# Design review: a nanobody against a cupin type-2 domain-containing protein

The target is a bacterial cupin type-2 domain-containing protein.

Target sequence: MGRTGVAEDRHHSFAAASLEEVTAHGGARPILTRRVVGRTDSLNFIDLTVVPSGSDIGVHTHADDNEEIYVVVSGNATMRVDGRTIAVSPGDVVVNRPGGTHGLWNTGDEEVRLVVIEVPRGRAGRTVP

Starting nanobody sequence: QVQLVETGGGLVQTGGSLRLSCKASGRTDEIIVLGWFRQAPGKERDFVAKINVLHGSTTYADSVKGRFTISRDNASNMVYLLMNNLKPEDTAVYYCAALALVETGPGTWRLRMYWGQGTQVTVSS

Backbone model:
Amino acid sequence: MGRTGVAEDRHHSFAAASLEEVTAHGGARPILTRRVVGRTDSLNFIDLTVVPSGSDIGVHTHADDNEEIYVVVSGNATMRVDGRTIAVSPGDVVVNRPGGTHGLWNTGDEEVRLVVIEVPRGRAGRTVP
Amino acid sequence: QVQLVETGGGLVQTGGSLRLSCKASGRTDEIIVLGWFRQAPGKERDFVAKINVLHGSTTYADSVKGRFTISRDNASNMVYLLMNNLKPEDTAVYYCAALALVETGPGTWRLRMYWGQGTQVTVSS
């Protein structure tokens, strides 16, 4: 059941989301995710994502035309961000810069909940066609 | 390629104390969590305690909270389990464990669990 651009898409919650199982970026164990906001003028997307204990989002490199934001809503995880390994916890915000490389592993016992937001890179300093 | 060697097991009376030690060697720079599990006869391996190498936070199984303390020496790659107020139900083989984040190919990273050989703890009535 697909929906795009309807008014009911303006309010989203983990409790109501119909999450689907995916293997993210070649990760070893699947995650659950739902794109709740698709492309707009200011956003590439917003995803609600659940990472079960022991699951991961595989390391990947972003194109230079976007930034990706992870907002950790609950749970604790390990991330690699541009060659550094860091721990993240609820309330943390991780900004994955254009051209940056990152991955996330749920190394804790509780599920990790993320809001994942991707925005197009600002036009300052870029050549436009 | 992490090796773990436990020491410190033995026989102790109810109410007694024991300290387990675990030495990690090999690719220890990849370790993100160190911990202890235990396996009683006829039972599955159960979580006991863990410590996050990156920020030092600890987590305990409910059955050992307040009695057991996990700690780590960063410089020597040692992890310890101090077990106080031991009970007969604590009798088990105790395993040191390491969770490592390992690059298994170009750009491919996987979690890998390493186990020691175990050390017997026996708590007598």

All structures and binding effects described here are computed predictions; none has been measured in a laboratory.

## 1. L111P

The first mutant places proline at L111 in the binder's CDR3, where leucine rests against target W105 and T107. Against the starting design, L111P is predicted to leave the nanobody a far poorer binder.

The mutant cannot be placed reliably on the target, so its contacts are unknown. Proline lacks leucine's reach and restricts the backbone, and either property could disturb the fit. The starting design remains the current lead.

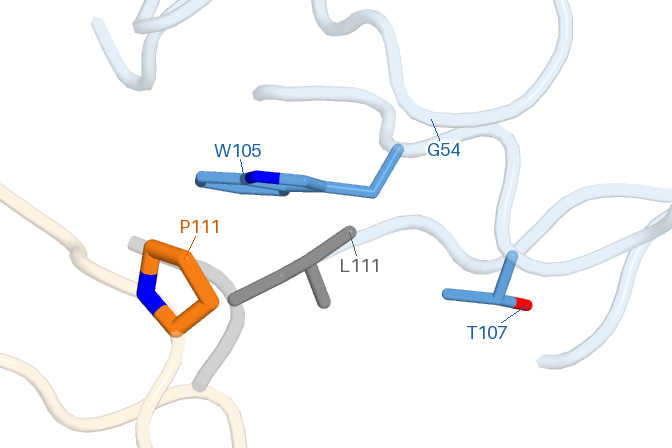
L111P beside target G54, W105 and T107, with the old side chain in gray, the new one in orange and target residues in blue. Dashes in these pictures mark polar contacts in a single prediction; the discussion ignores those that don't recur across predictions.

## 2. L111Q

Glutamine replaces the same leucine over target W105 and T107. If the binder undergoes L111Q, its complex with the target is expected to form far less readily.

No dependable bound arrangement emerges. Glutamine leaves the backbone flexible, which suggests that the side chain itself matters: a polar amide may be a poor match for a surface that accommodates leucine's branched hydrocarbon. The substitution is dropped.

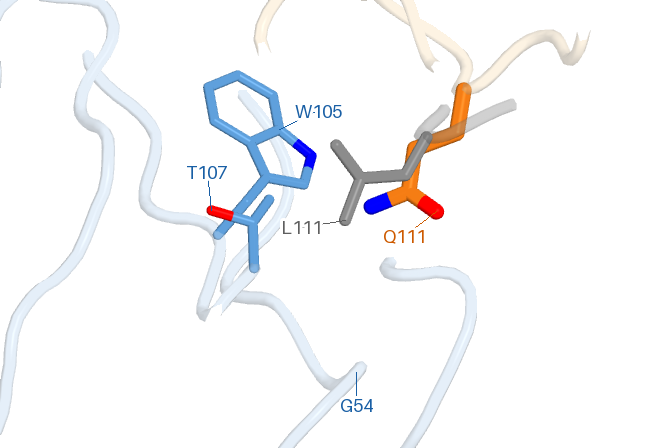
L111Q with target G54, W105 and T107.

## 3. L99F+L111M

Two CDR3 leucines change together: L99, which touches target T107, and L111, which touches target W105 and T107. The predicted verdict on L99F+L111M is greatly reduced binding.

The modelled complex is too uncertain to interpret. Both replacements are hydrophobic, so this patch seems to require a particular shape as well. Phenylalanine adds bulk and methionine removes a branch, but their effects cannot be separated. Neither is kept.

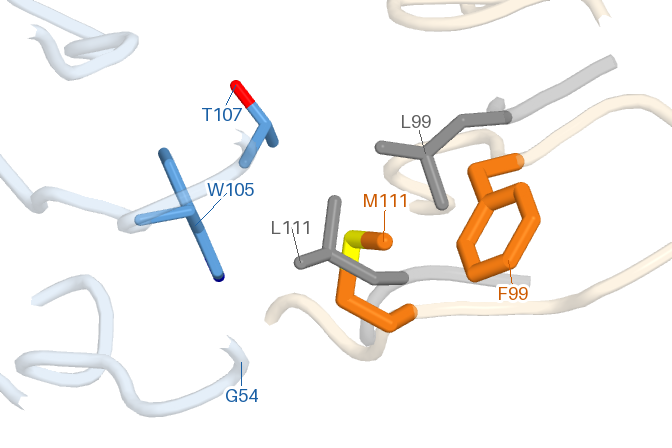
L99F+L111M near target G54, W105 and T107.

## 4. W109D

Binder W109, in CDR3, lies against target V59, R80 and W105. Grafting W109D onto the current lead is predicted to loosen its grip on the target.

The mutant has no well-defined placement. Aspartate could in principle pair with target R80, but losing nonpolar coverage of target V59 and W105 probably outweighs any such attraction. Tryptophan stays in the current lead.

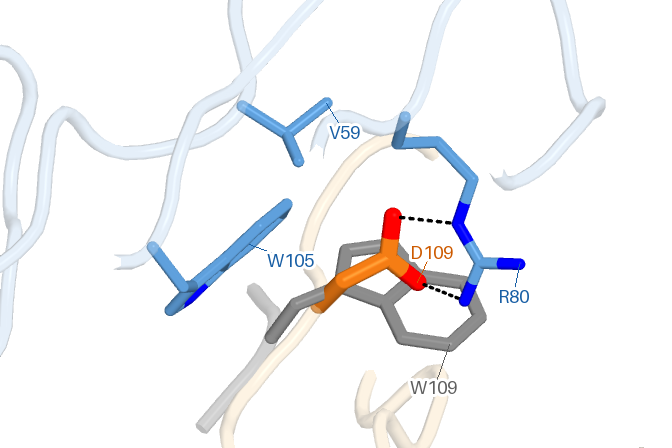
Binder W109D with target V59, R80 and W105.

## 5. L111H

Histidine takes the place of binder L111, the leucine spanning target W105 and T107. The computed effect of L111H on binding, judged against the current lead, is a large reduction.

Its contacts cannot be assigned with confidence. Histidine can stack with tryptophan, but its flat, polar ring apparently cannot stand in for leucine here. The substitution is discarded.

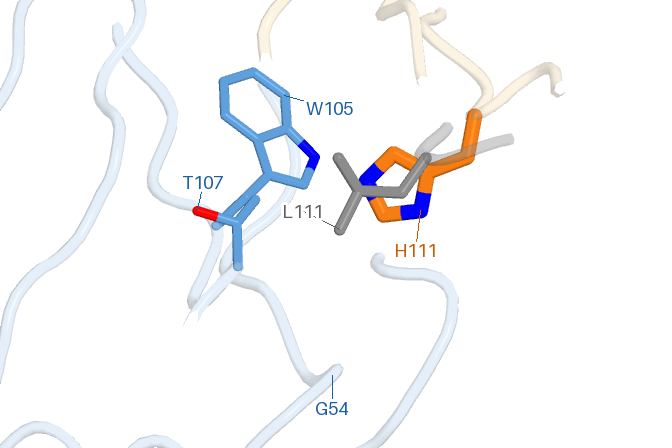
L111H alongside target G54, W105 and T107.

## 6. L54I+L101R

In the binder, CDR2 residue L54 lies along target strand residues T85, I86 and A87, while CDR3 residue L101 meets target R80 and W105. Against the current lead, L54I+L101R is predicted to make a much poorer binder.

Where this mutant would sit is unresolved. Arginine could bring a repelling charge close to target R80, and isoleucine's branch near the backbone could alter the fit along the strand. Either may be responsible, and both are dropped.

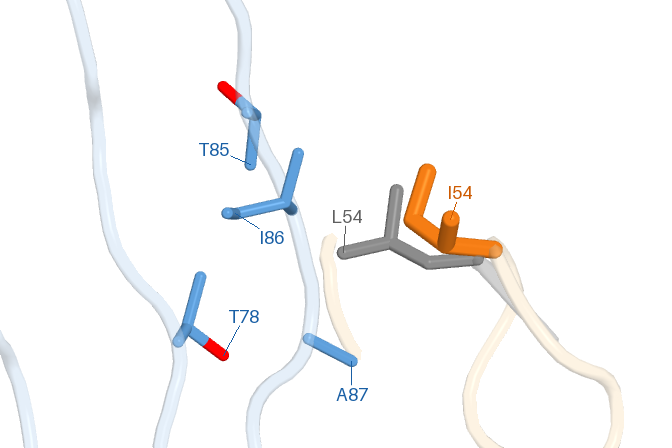
L54I, with the mutant laid onto the earlier design's pose, beside target T78, T85, I86 and A87.

## 7. T59L

Binder T59, in CDR2, has no consistent contact with the target. With T59L, the complex is expected to form about as readily as before.

The new leucine only grazes target D109, while binder L54 loses its contacts with target T85 and I86. A hydrocarbon presumably has little to offer a carboxylate. The current lead is unchanged.

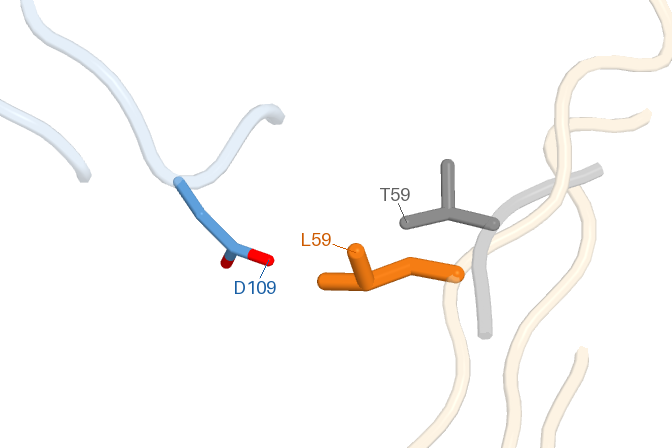
Binder T59L near target D109.

## 8. E30D+W109L

This mutant shortens E30 in the binder's CDR1, which has no regular target partner, and replaces binder W109, which covers target V59, R80 and W105. The predicted verdict on E30D+W109L is improved binding.

Binder D30 forms a salt bridge with target R80, and L109 retains the tryptophan's partners. Some contacts lapse: binder L54 with target I86, binder H55 with target A87, and binder L101 with target R80. The shorter acid may position its charge better while leucine supplies enough nonpolar surface, although neither substitution is tested alone. Both carry forward into the new current lead.

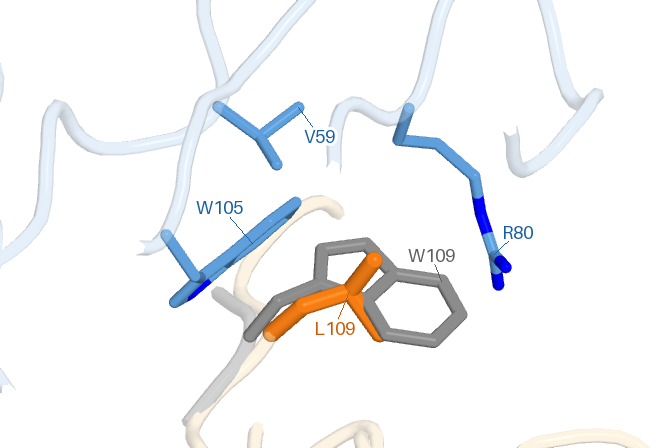
W109L against target V59, R80 and W105.

## 9. L101V+G107W

Both substitutions fall in CDR3, where L101 now touches target W105 and G107 just brushes target V59. Grafting L101V+G107W onto the current lead is predicted to loosen its grip severely.

The prediction gives no trustworthy binding geometry. Valine may fall short of target W105, while tryptophan may crowd the interface or disfavor a loop shape that glycine permits. The pair is set aside.

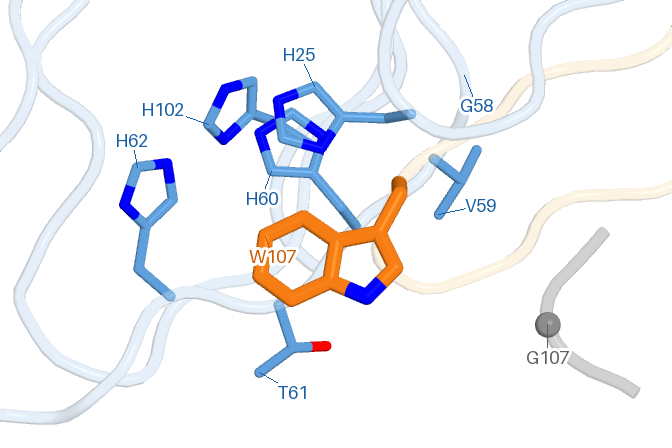
G107W, with the mutant laid onto the earlier design's pose, among target H25, G58, V59, H60, T61, H62 and H102.

## 10. I32L+H55P

Binder I32, in CDR1, sits against target T78 and T107, and binder H55, in CDR2, skims target A87. The modelled effect of I32L+H55P on binding, judged against the current lead, is a reduction.

L32 keeps both threonines and reaches target W105, while P55 remains at the fringe of target A87. Target T107 gains a contact with binder V33 and hydrogen bonds from binder N52 and, through its backbone, binder K50. However, it loses binder L111, and target A87 loses binder L54. Those leucine contacts may be worth more than the additions, or proline may strain CDR2. Neither substitution is retained.

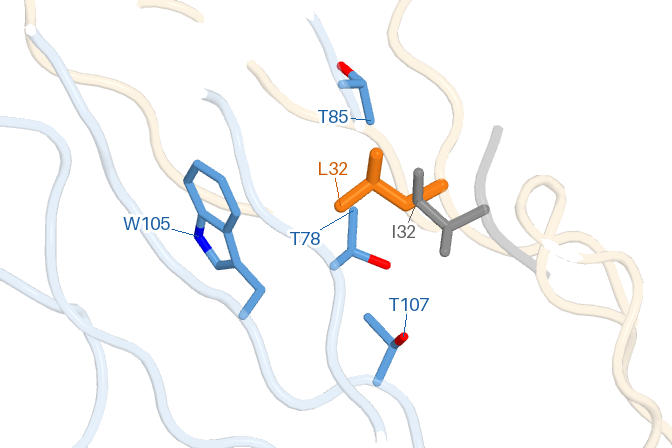
I32L with target T78, T85, W105 and T107.

## 11. K50R+L109A

Binder K50, in CDR2, forms a salt bridge with target D109, and binder L109 covers target V59, R80 and W105. Against the current lead, K50R+L109A is predicted to leave the nanobody a far poorer binder.

No reliable complex is available to inspect. Alanine removes most of leucine's nonpolar surface, a plausible cause, but arginine changes the reach and shape of the positive group and could also contribute. The current lead stands.

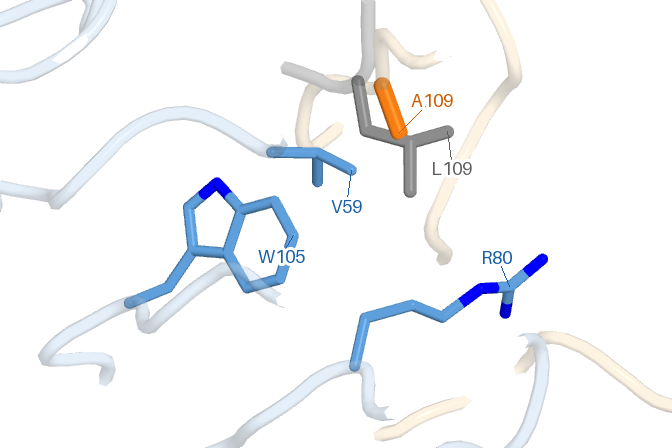
L109A beside target V59, R80 and W105.

## 12. K50N+L101F

Asparagine replaces binder K50, the partner of target D109, and phenylalanine replaces binder L101 beside target W105. If the binder undergoes K50N+L101F, its complex is expected to form much less readily.

The mutant's position on the target is uncertain. Neutral asparagine cannot preserve the salt bridge, and a phenyl ring may not fit the space that leucine occupies. Their shares of the loss are unknown, and neither goes forward.

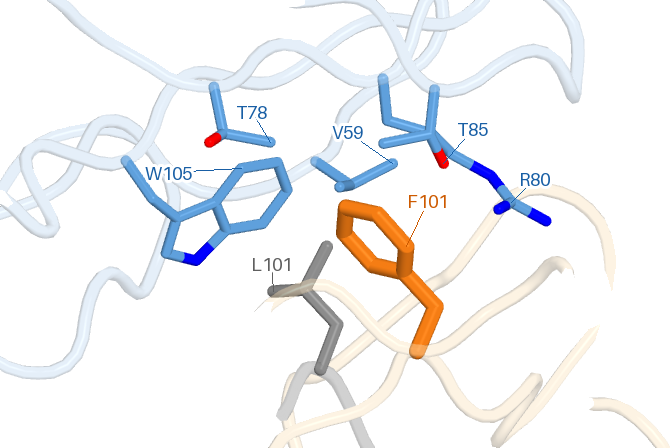
L101F among target V59, T78, R80, T85 and W105.

## 13. T59K+T108I

Two binder threonines change, T59 in CDR2 and T108 in CDR3, neither of which consistently touches the target. The computed verdict on T59K+T108I is improved binding.

K59 joins binder K50 in bridging to target D109, while I108 finds no lasting partner. Since leucine at position 59 makes little difference, the added charge is the likeliest explanation, though an indirect effect of I108 on the loop cannot be excluded. This mutant becomes the current lead.

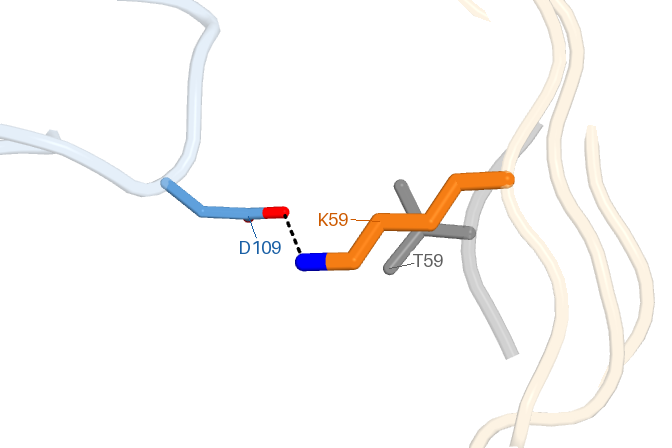
Binder T59K with target D109.

## 14. H55N

Asparagine replaces binder H55, which makes only glancing contact with target A87. Grafting H55N onto the current lead is predicted to improve its grip on the target.

N55 now settles against target A87, perhaps because the smaller side chain fits more closely beside the strand. As the only substitution in this mutant, H55N can take the credit, and it joins the current lead.

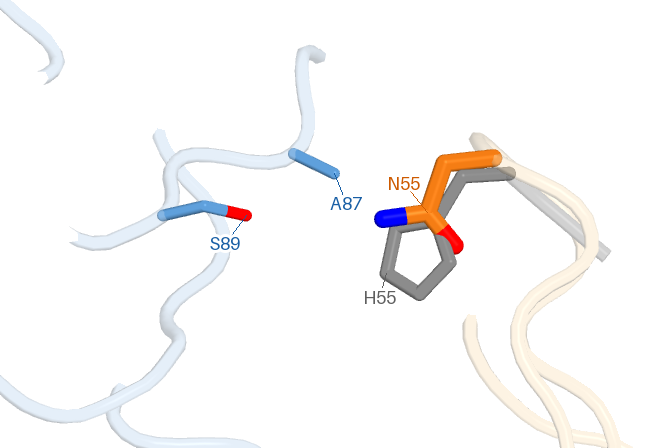
H55N near target A87 and S89.

## 15. L99W

Tryptophan replaces binder L99, the CDR3 leucine resting on target T107. The predicted effect of L99W on binding, judged against the current lead, is a large reduction.

Despite its size, W99 makes no sustained target contact, and binder L111 loses target W105. The ring probably fails to fit and disturbs the neighboring leucine, a reading consistent with the earlier mutant containing L99F. Leucine is retained.

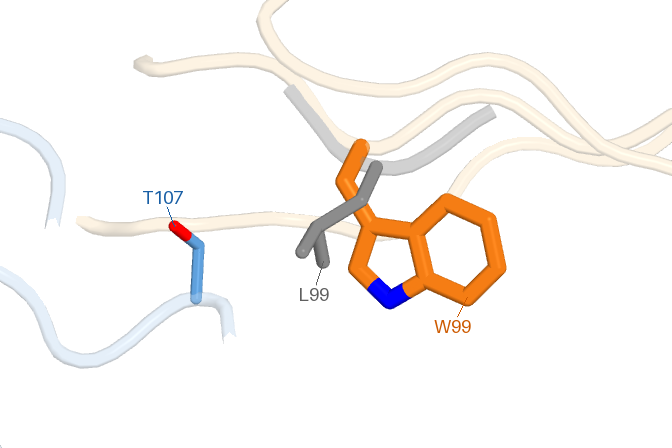
L99W beside target T107.

## 16. L54A+L109P

In the current lead, binder L54 spans target T85, I86 and A87, and binder L109 touches target V59 and W105. Against that design, L54A+L109P is predicted to yield a much poorer binder.

The bound arrangement cannot be established. Both substitutions shrink a nonpolar side chain, and proline also constrains CDR3, so either contact patch could suffer. Both leucines stay.

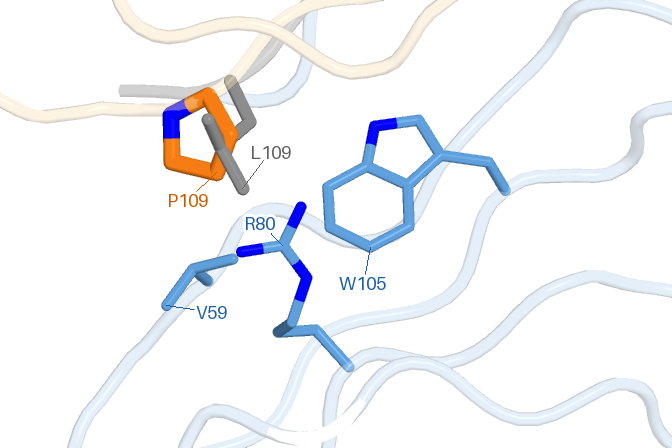
L109P with target V59, R80 and W105.

## 17. K50G+K59L

This mutant replaces both CDR2 lysines that form salt bridges with target D109. If the binder undergoes K50G+K59L, its complex is expected to form far less readily.

G50 has no persistent target contact, and L59 merely brushes target D109. Losing both charge pairs is the likely cause, although glycine may also destabilize the binder's local structure. The lysines are kept.

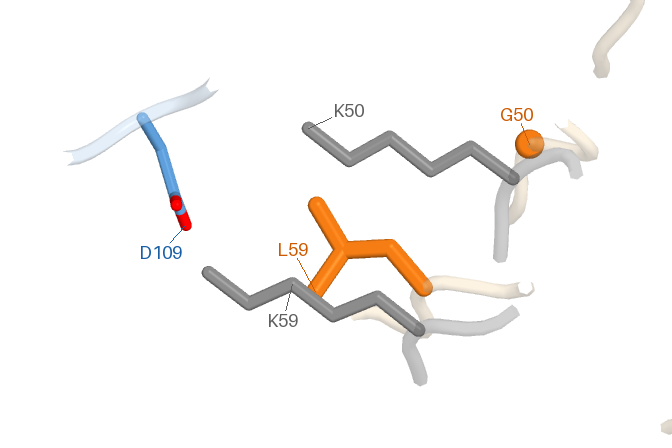
K50G+K59L around target D109.

## 18. L99I+L101I

Isoleucine replaces binder L99, which touches target T107, and binder L101, which touches target W105. The predicted verdict on L99I+L101I is reduced binding.

I101 keeps target W105 and adds target T85, and binder L109 regains target R80. Meanwhile, target T107 loses its contacts with binder positions 32, 99 and 111. Moving the side-chain branches toward the backbone seems to rearrange the interface at that threonine's expense, though neither substitution is isolated. The pair is not adopted.

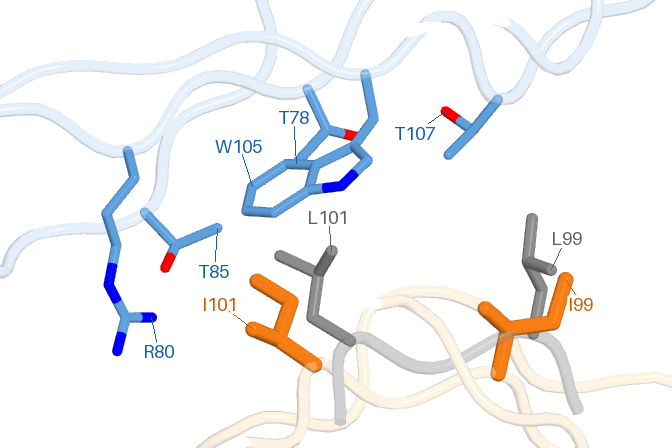
L99I+L101I with target T78, R80, T85, W105 and T107.

## The final design and what the target favors

The best design overall is mutant 14, which carries E30D+H55N+T59K+T108I+W109L. It is predicted to bind far better than the starting nanobody, and its interface is modelled with confidence.

Final sequence: QVQLVETGGGLVQTGGSLRLSCKASGRTDDIIVLGWFRQAPGKERDFVAKINVLNGSTKYADSVKGRFTISRDNASNMVYLLMNNLKPEDTAVYYCAALALVETGPGILRLRMYWGQGTQVTVSS

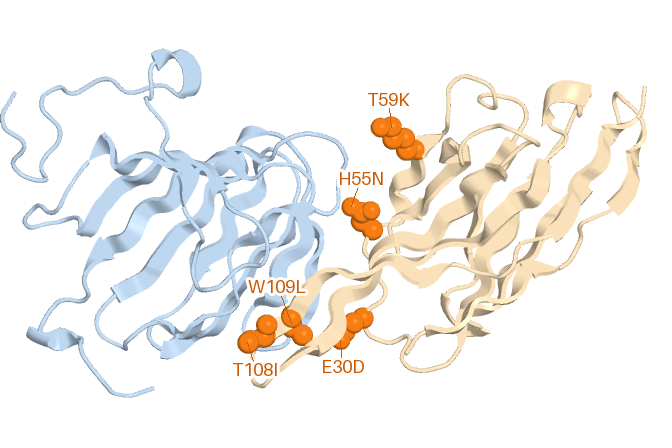
The whole final complex, with the target in pale blue, the binder in pale orange and side chains that differ from the start as orange spheres.

The predictions favor medium-sized, branched hydrocarbons over target W105 and T107. Binder L111 spans both, L101 and L109 meet the tryptophan, and I32 and L99 meet the threonine. Binder L109 also covers target V59, and I32 reaches target T78. Along the target strand from T85 to A87, the favored binder pair is L54 with a compact asparagine at 55.

Around this nonpolar center, the predictions favor complementary charges: aspartate at binder position 30 for target R80, and lysines at 50 and 59 for target D109. Binder R110 hydrogen-bonds to the backbone of target G26 and touches target A28, but its tolerance for substitution is untested. Binder I108 has no demonstrated role of its own.

The clearest things to avoid in the binder, on these predictions, are proline or polar residues at 111, aspartate at 109 and tryptophan at 99. Paired substitutions also argue, less directly, against removing the lysines, reshaping L54 or L101, or shrinking L109. Even exchanges between leucine and isoleucine deserve caution, because the predictions favor preserving the existing fit around target W105 and T107 over gaining contacts at its expense.